Engineer: A tryptophan on a helix near the target's N-terminus marks one side of this binding site. The target is a tetratricopeptide repeat protein from an unclassified Mesorhizobium, possibly just one domain of it.

Target sequence: MFKLLASIGKLISWLRASPPIDEADEPFRFTPELVSQAEQGDAVAQTMLATAYHEGLGVKRDPESAYRWFRAAADQGHAGAAAIVAVSYDLGIVVERDPVMASYWAARSKAAGNQLGDALFVSCVEKLNDDERARLKELLTQSA

Starting minibinder, with 79 residues and three helices: NRRRRRERRLFKIEVYLLVMYLKSRIRDNGDDLTEEQLEKLRELIEDLEEALKNGSGGDEEEVAEVYTEAVEKLKEIFR

The two are predicted to dock like this:
């Protein structure tokens, strides 16, 4: 028990010490230009801005702002952002855990070609009871 | 090669999002994971981050192979 908790603590410390991605090609650099593009509705810029808030890259870490920008991009069909919205519902990050909404956004991500969305969809749907599956089916039919 | 750079940037975003997912899983649900699951997740994160560093030179096929393999291994970890 204590050994497992110590192992998790070491792994979390290791995650935070990981070297940053090359900033010259980093899509997530927080800049006024990125903010402007995201505000103008560019889904890729919205995903990049959301990532900057999520990780604290050039801006203070802000999970709520990150979620809002991921959701904006996901609403426009950005496959990777939809996968992250699905994760948010699956784990209860910023939003209350909701396995139907997690499955819905995983399905949207999968349909847009994202492999993480495909994996999430299988995992999330297995957790649903019959009523939840019926609701998911209705949501997917309406989004078609 | 502005088009090629944009395509590399777009794919890098997908790989980074998977890394974010794996880290979130450990941070938020780590207490429910075995040591074996944690070690396998750590290895996936290392492989993906290394692929991101190497892929800066435009080797998109190698990065895509690492990403695809990571997703398949992730399915196995949580079966």

Analyst: All structures and binding outcomes here are computed from predicted complexes and their interface scores, not measured.

Engineer: The first trial is L74S in binder helix 3, where the leucine only grazes target L116. What happens?

Analyst: The prediction is about level, so the start remains the working design. The serine makes no steady contact. Binder R25 gains a salt bridge to target D90 and packing against L91, while binder K75 loses its bridge to target D118. These changes may offset each other.

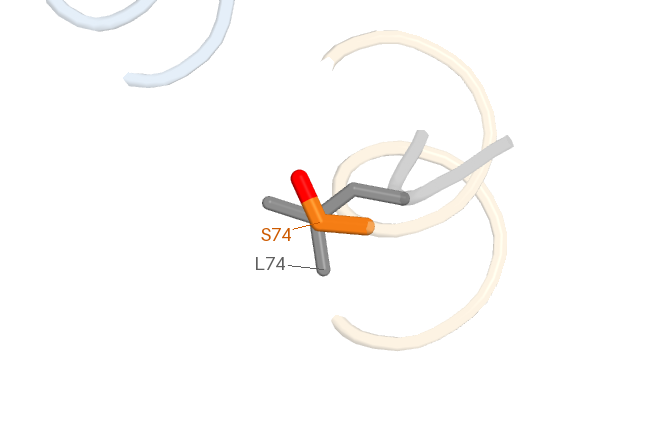
L74S is shown with the old side chain gray and the new one orange; target residues, blue in close-ups, are too distant to appear here. Each close-up shows one of several predicted models, with close polar atoms joined by dashes; a bond that most other predictions lack is treated as absent in the text.

Engineer: What about G30S in helix 1? The glycine lies just within reach of target I8.

Analyst: It is computed to be neutral and is not kept. The serine finds no lasting partner, so its hydroxyl probably adds little.

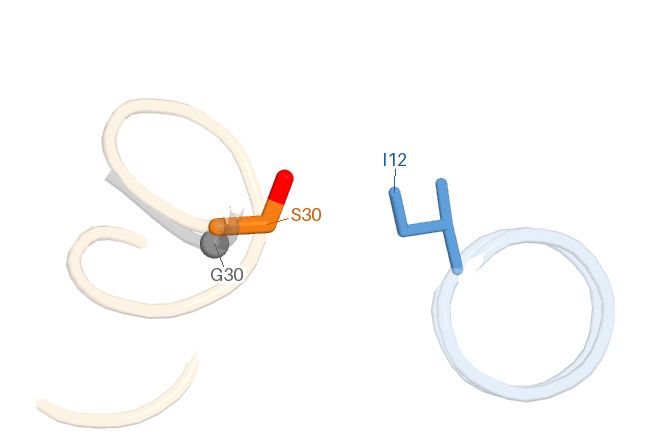
G30S is shown with target I12.

Engineer: Y21R and L38S come together. The helix 1 tyrosine rests against target V87, L116 and L120, and the helix 2 leucine against target I8 and L11.

Analyst: The pair comes out behind in the prediction and is dropped. The binder has no reliable placement. Charged or small polar side chains probably suit these hydrophobic patches poorly, though neither mutation can be blamed alone.

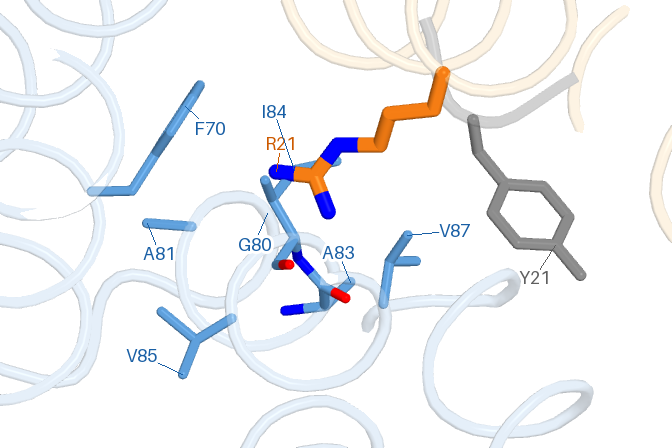
Y21R is overlaid on the earlier pose with target F70, G80, A81, A83, I84, V85 and V87.

Engineer: How does R42K fare? This helix 2 arginine lies against target L11 and the tryptophan, W14.

Analyst: It is about equal by the score, and the arginine stays. Lysine touches the same residues, suggesting that the long hydrocarbon stem of either side chain can supply the packing.

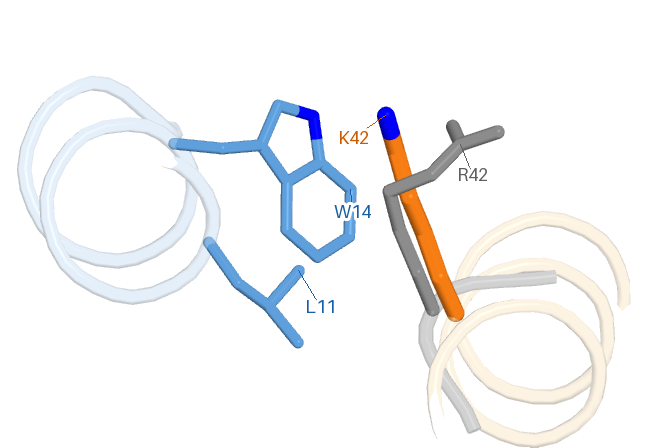
R42K is shown with target L11 and W14.

Engineer: Next are E14K and D31S in helix 1. The glutamate hydrogen-bonds to target N114, and the aspartate brushes target I8.

Analyst: The modelled interaction gets weaker, and neither is kept. The binding arrangement becomes uncertain. Lysine cannot accept a hydrogen bond as a carboxylate does, which may matter at target N114, but D31S could contribute too.

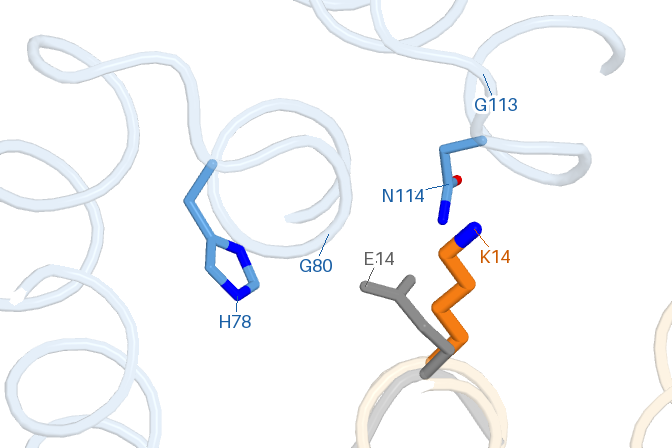
E14K is overlaid on the earlier pose with target H78, G80, G113 and N114.

Engineer: And Y21I with G30F? That changes the tyrosine on target V87, L116 and L120, and the glycine near target I8.

Analyst: This is inferior by the score and is set aside. No dependable pose emerges. Isoleucine is hydrophobic but may lack the reach and broad face of the ring. The added bulk at binder position 30 is another possible cause.

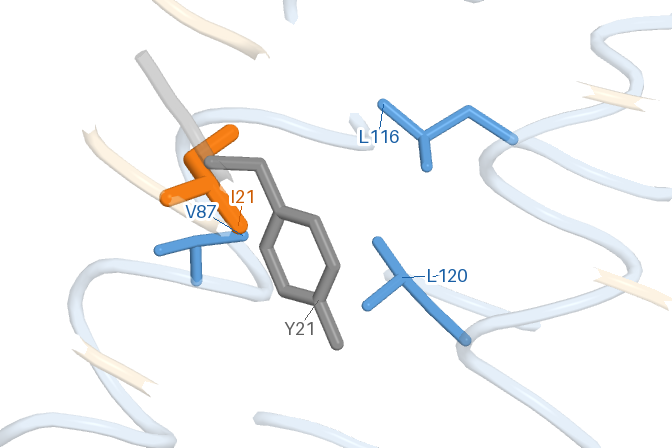
Y21I is shown with target V87, L116 and L120.

Engineer: What of L17K with E46R? The helix 1 leucine sits against target F70, G80 and I84, and the helix 2 glutamate against target W14.

Analyst: They come out far behind in the prediction and are discarded. The binder cannot be placed with confidence. Burying a charge in a nonpolar pocket is the likeliest cost, although the charge reversal beside the tryptophan is not tested separately.

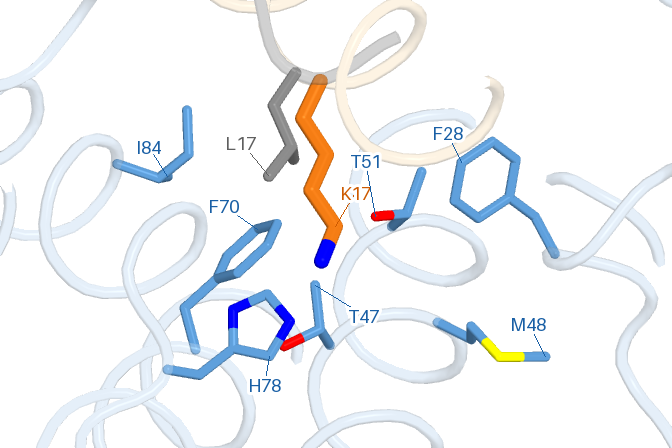
L17K is overlaid on the earlier pose with target residues including F28, T51, F70 and I84.

Engineer: E14D and M20A both shorten helix 1 side chains. The glutamate bonds to target N114, and the methionine meets target H54, E55 and F70.

Analyst: The combination is computed to be unfavorable and is not adopted. Its pose is unresolved. Aspartate may fall short of the hydrogen bond despite keeping the charge, and alanine may leave a gap.

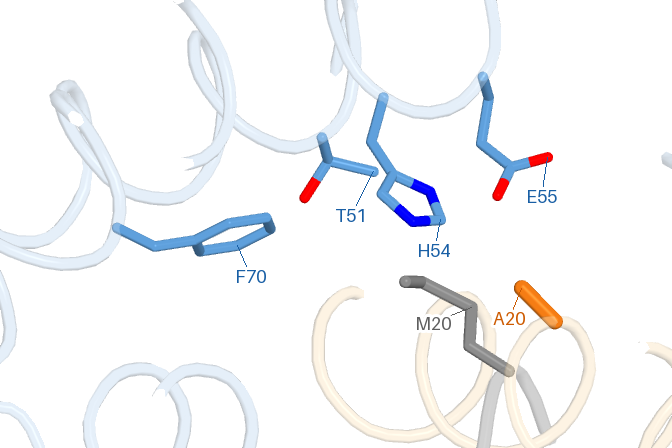
M20A is shown with target T51, H54, E55 and F70.

Engineer: How about R6P with L10E? The arginine, in the loop before helix 1, skims target V44, and the helix 1 leucine leans on that same valine.

Analyst: The pair comes out ahead in the prediction and enters the working design. Proline has no steady contact, glutamate still meets target V44, and binder R25 gains packing against target L91. These contacts do not clearly explain the gain, though proline might help organize the start of the helix.

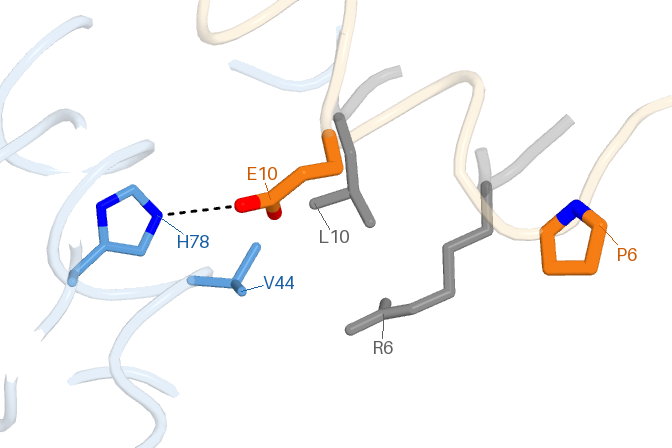
L10E and R6P are shown with target V44 and H78.

Engineer: V71I changes a helix 3 valine that touches target Q115. What does that do?

Analyst: The modelled interaction gets stronger, and the mutation is carried forward. Isoleucine keeps the contact with target Q115 and also reaches L116. Its extra carbon probably fills spare room at the interface.

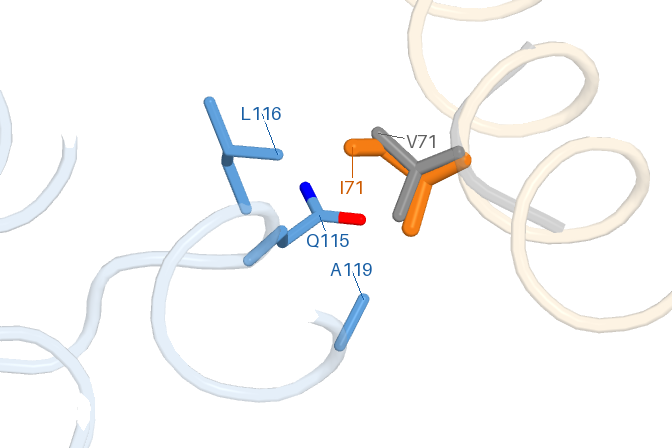
V71I is shown with target Q115, L116 and A119.

Engineer: Next is L17H with Y67M. The leucine occupies the pocket of target F70, G80 and I84, and the helix 3 tyrosine lies along target Q115.

Analyst: This is far inferior by the score, so both are rejected. There is no trustworthy pose. A rigid, polar imidazole may fit the pocket badly, and losing the tyrosine's packing could add to the cost.

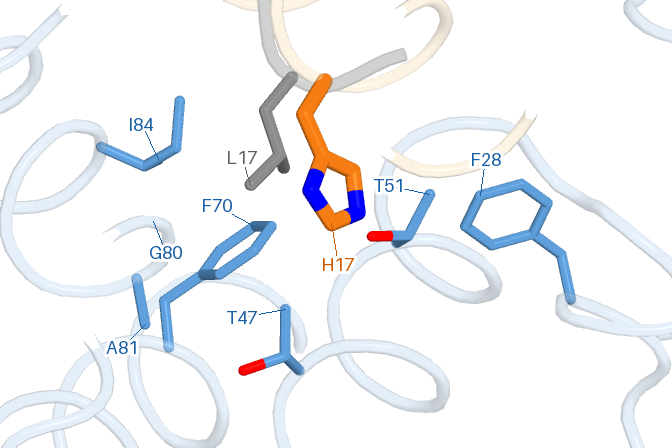
L17H is overlaid on the earlier pose with target residues including F28, F70, G80 and I84.

Engineer: L17N changes that same pocket leucine, together with M20I. In the working design, the methionine touches target T51, H54 and F70.

Analyst: The pair is computed to be unfavorable and is left out. Asparagine hydrogen-bonds to the backbone of target G80 and touches I84, while isoleucine meets target H54, E55 and I84. Neither reaches target F70, and binder L18 loses target L116. The new hydrogen bond apparently does not repay the lost hydrophobic packing.

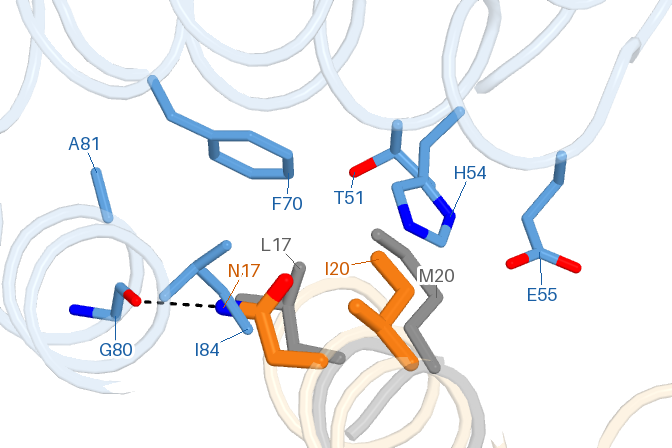
L17N and M20I are shown with target T51, H54, E55, F70, G80, A81 and I84.

Engineer: What about K12M and N29D in helix 1? The lysine now only grazes target D25, and the asparagine rests on target L91.

Analyst: The prediction hardly moves, and neither is retained. Methionine has no steady partner, and aspartate stays on target L91. Binder Y16 trades target I21 for packing and a hydrogen bond with D25, binder M20 gains target I84, and binder R9 loses target P27. The gains and losses seem to balance.

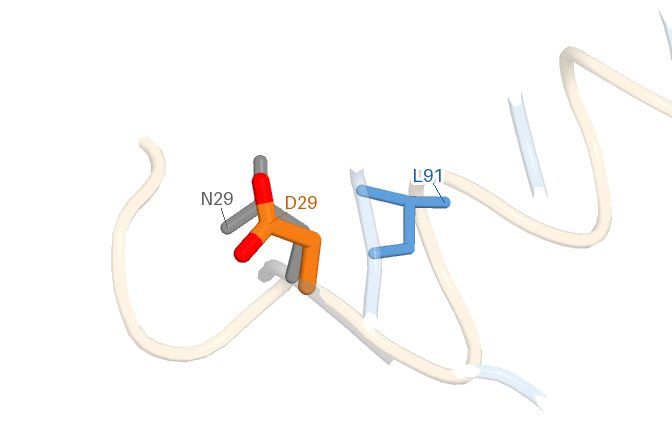
N29D is shown with target L91.

Engineer: R25K and D28I are also in helix 1. The arginine touches target L91 and sits near the like charge of target K127, while the aspartate lies against target I93.

Analyst: The result is superior by the score and becomes the working design. Isoleucine covers both target L91 and I93. The lysine stays near target K127, but neither it nor binder N29 now holds target L91. Binder T68 regains a hydrogen bond to target Q115. Replacing a carboxylate with hydrocarbon on a nonpolar patch is a plausible reason, but D28I is not isolated.

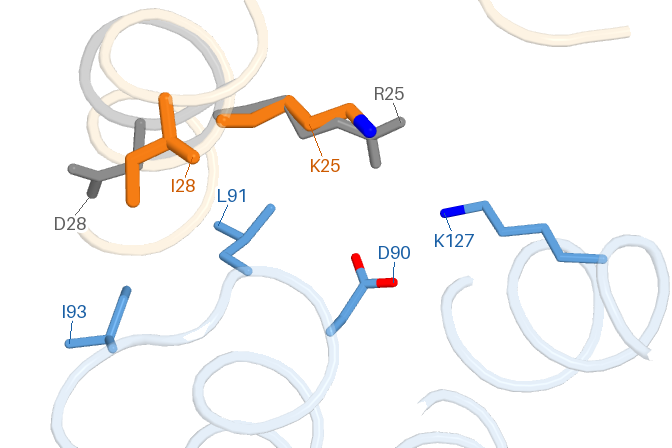
R25K and D28I are shown with target D90, L91, I93 and K127.

Engineer: And E50A, at a helix 2 glutamate with no lasting target contact?

Analyst: It is computed to be neutral and is passed over. Alanine makes no contact either, so this position probably matters little to the interface. Binder K12 loses a contact with target P27 at no evident cost.

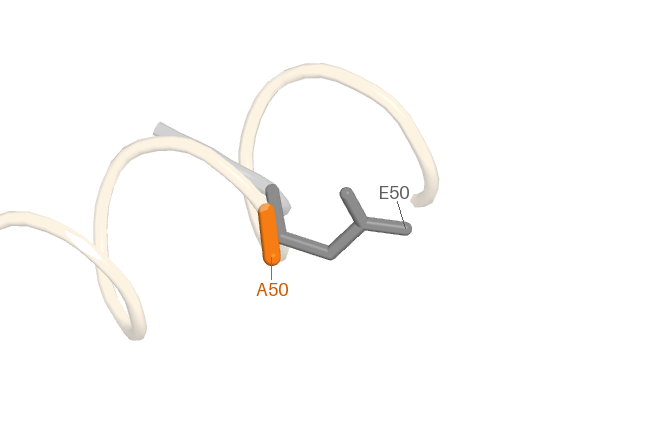
E50A is shown with no target residue close enough to draw.

Engineer: L22I comes with S24E in helix 1. The leucine has no steady target partner, and the serine just brushes target L91 and I93.

Analyst: The modelled interaction stays about as strong, and the working design stands. Isoleucine remains off the interface, while glutamate hydrogen-bonds to target H54 and lies against it and I93. Binder M20 gains target I84, but binder K12 and E46 lose target P27 and W14, respectively. Those losses, or partial burial of the charge, may cancel the benefit.

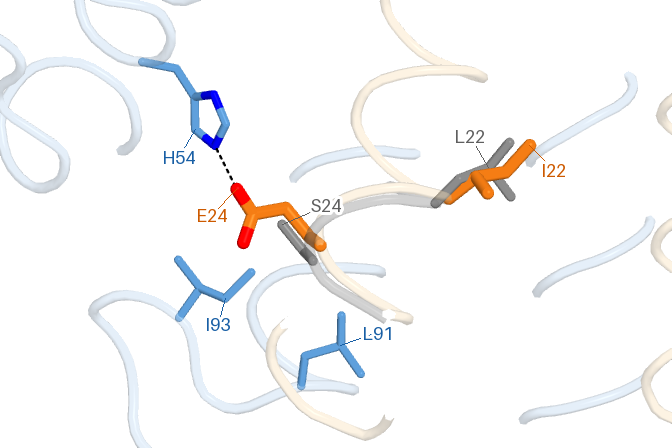
S24E and L22I are shown with target H54, L91 and I93.

Engineer: What happens with S24F and Y67E, changing that serine near target L91 and I93 and the tyrosine on target Q115?

Analyst: They come out far behind in the prediction and are dropped. Phenylalanine meets target H54, V87 and I93, but the pose shifts, and the glutamate only grazes target L11. Binder K23 and I26 lose target L15 and L11, while binder L33 and Q37 pick up target M1. The bulky new ring, the missing tyrosine or both may displace the binder.

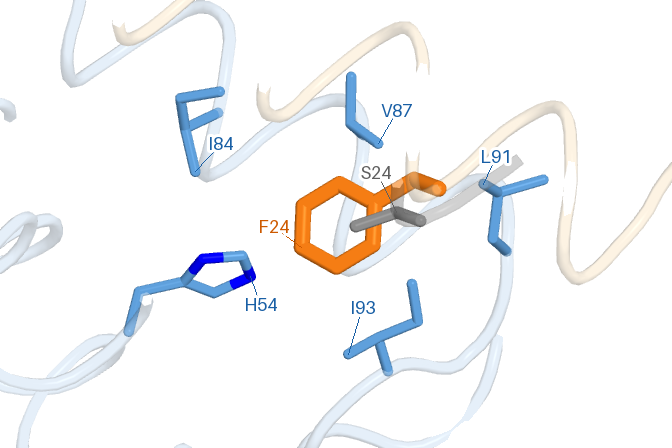
S24F is shown with target H54, I84, V87, L91 and I93.

Engineer: Which design is best overall?

Analyst: The one carrying R6P, L10E, R25K, D28I and V71I. It is far superior to the start by the score, and its interface is confidently predicted.

Final sequence: NRRRRPERREFKIEVYLLVMYLKSKIRINGDDLTEEQLEKLRELIEDLEEALKNGSGGDEEEVAEVYTEAIEKLKEIFR

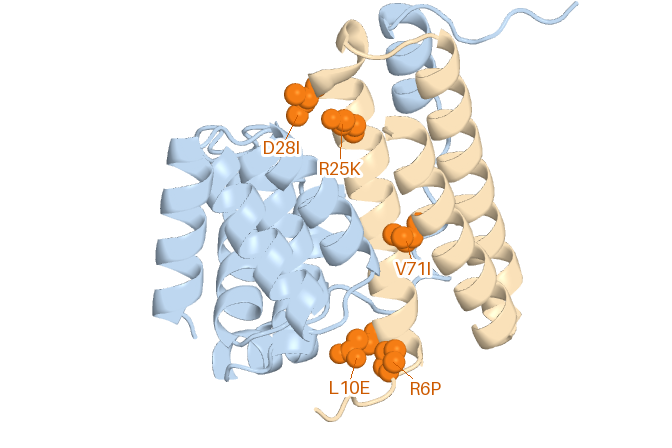
The whole final complex shows the target in pale blue and the binder in pale orange, with side chains that differ from the start as orange spheres.

Engineer: What does this target want from a binder?

Analyst: The predictions favor a hydrophobic face on binder helix 1: leucine at 17 against target F70, G80 and I84, methionine at 20 beside target H54 and F70, and tyrosine at 21 over target V87, L116 and L120. Flanking these, they favor glutamate at 14 for target N114 and isoleucine at 28 for target L91 and I93.

On helix 3, isoleucine at 71 reaches target L116, with tyrosine retained at 67 against target Q115. On helix 2, either arginine or lysine at 42 can cover target L11 and W14.

The predictions argue against polar or charged residues at binder position 17, shortening or reversing the charge at 14, reducing the reach at 20, and removing the rings at 21 and 67. These warnings all rest on paired mutations, and V71I is the only predicted gain traced to a single change.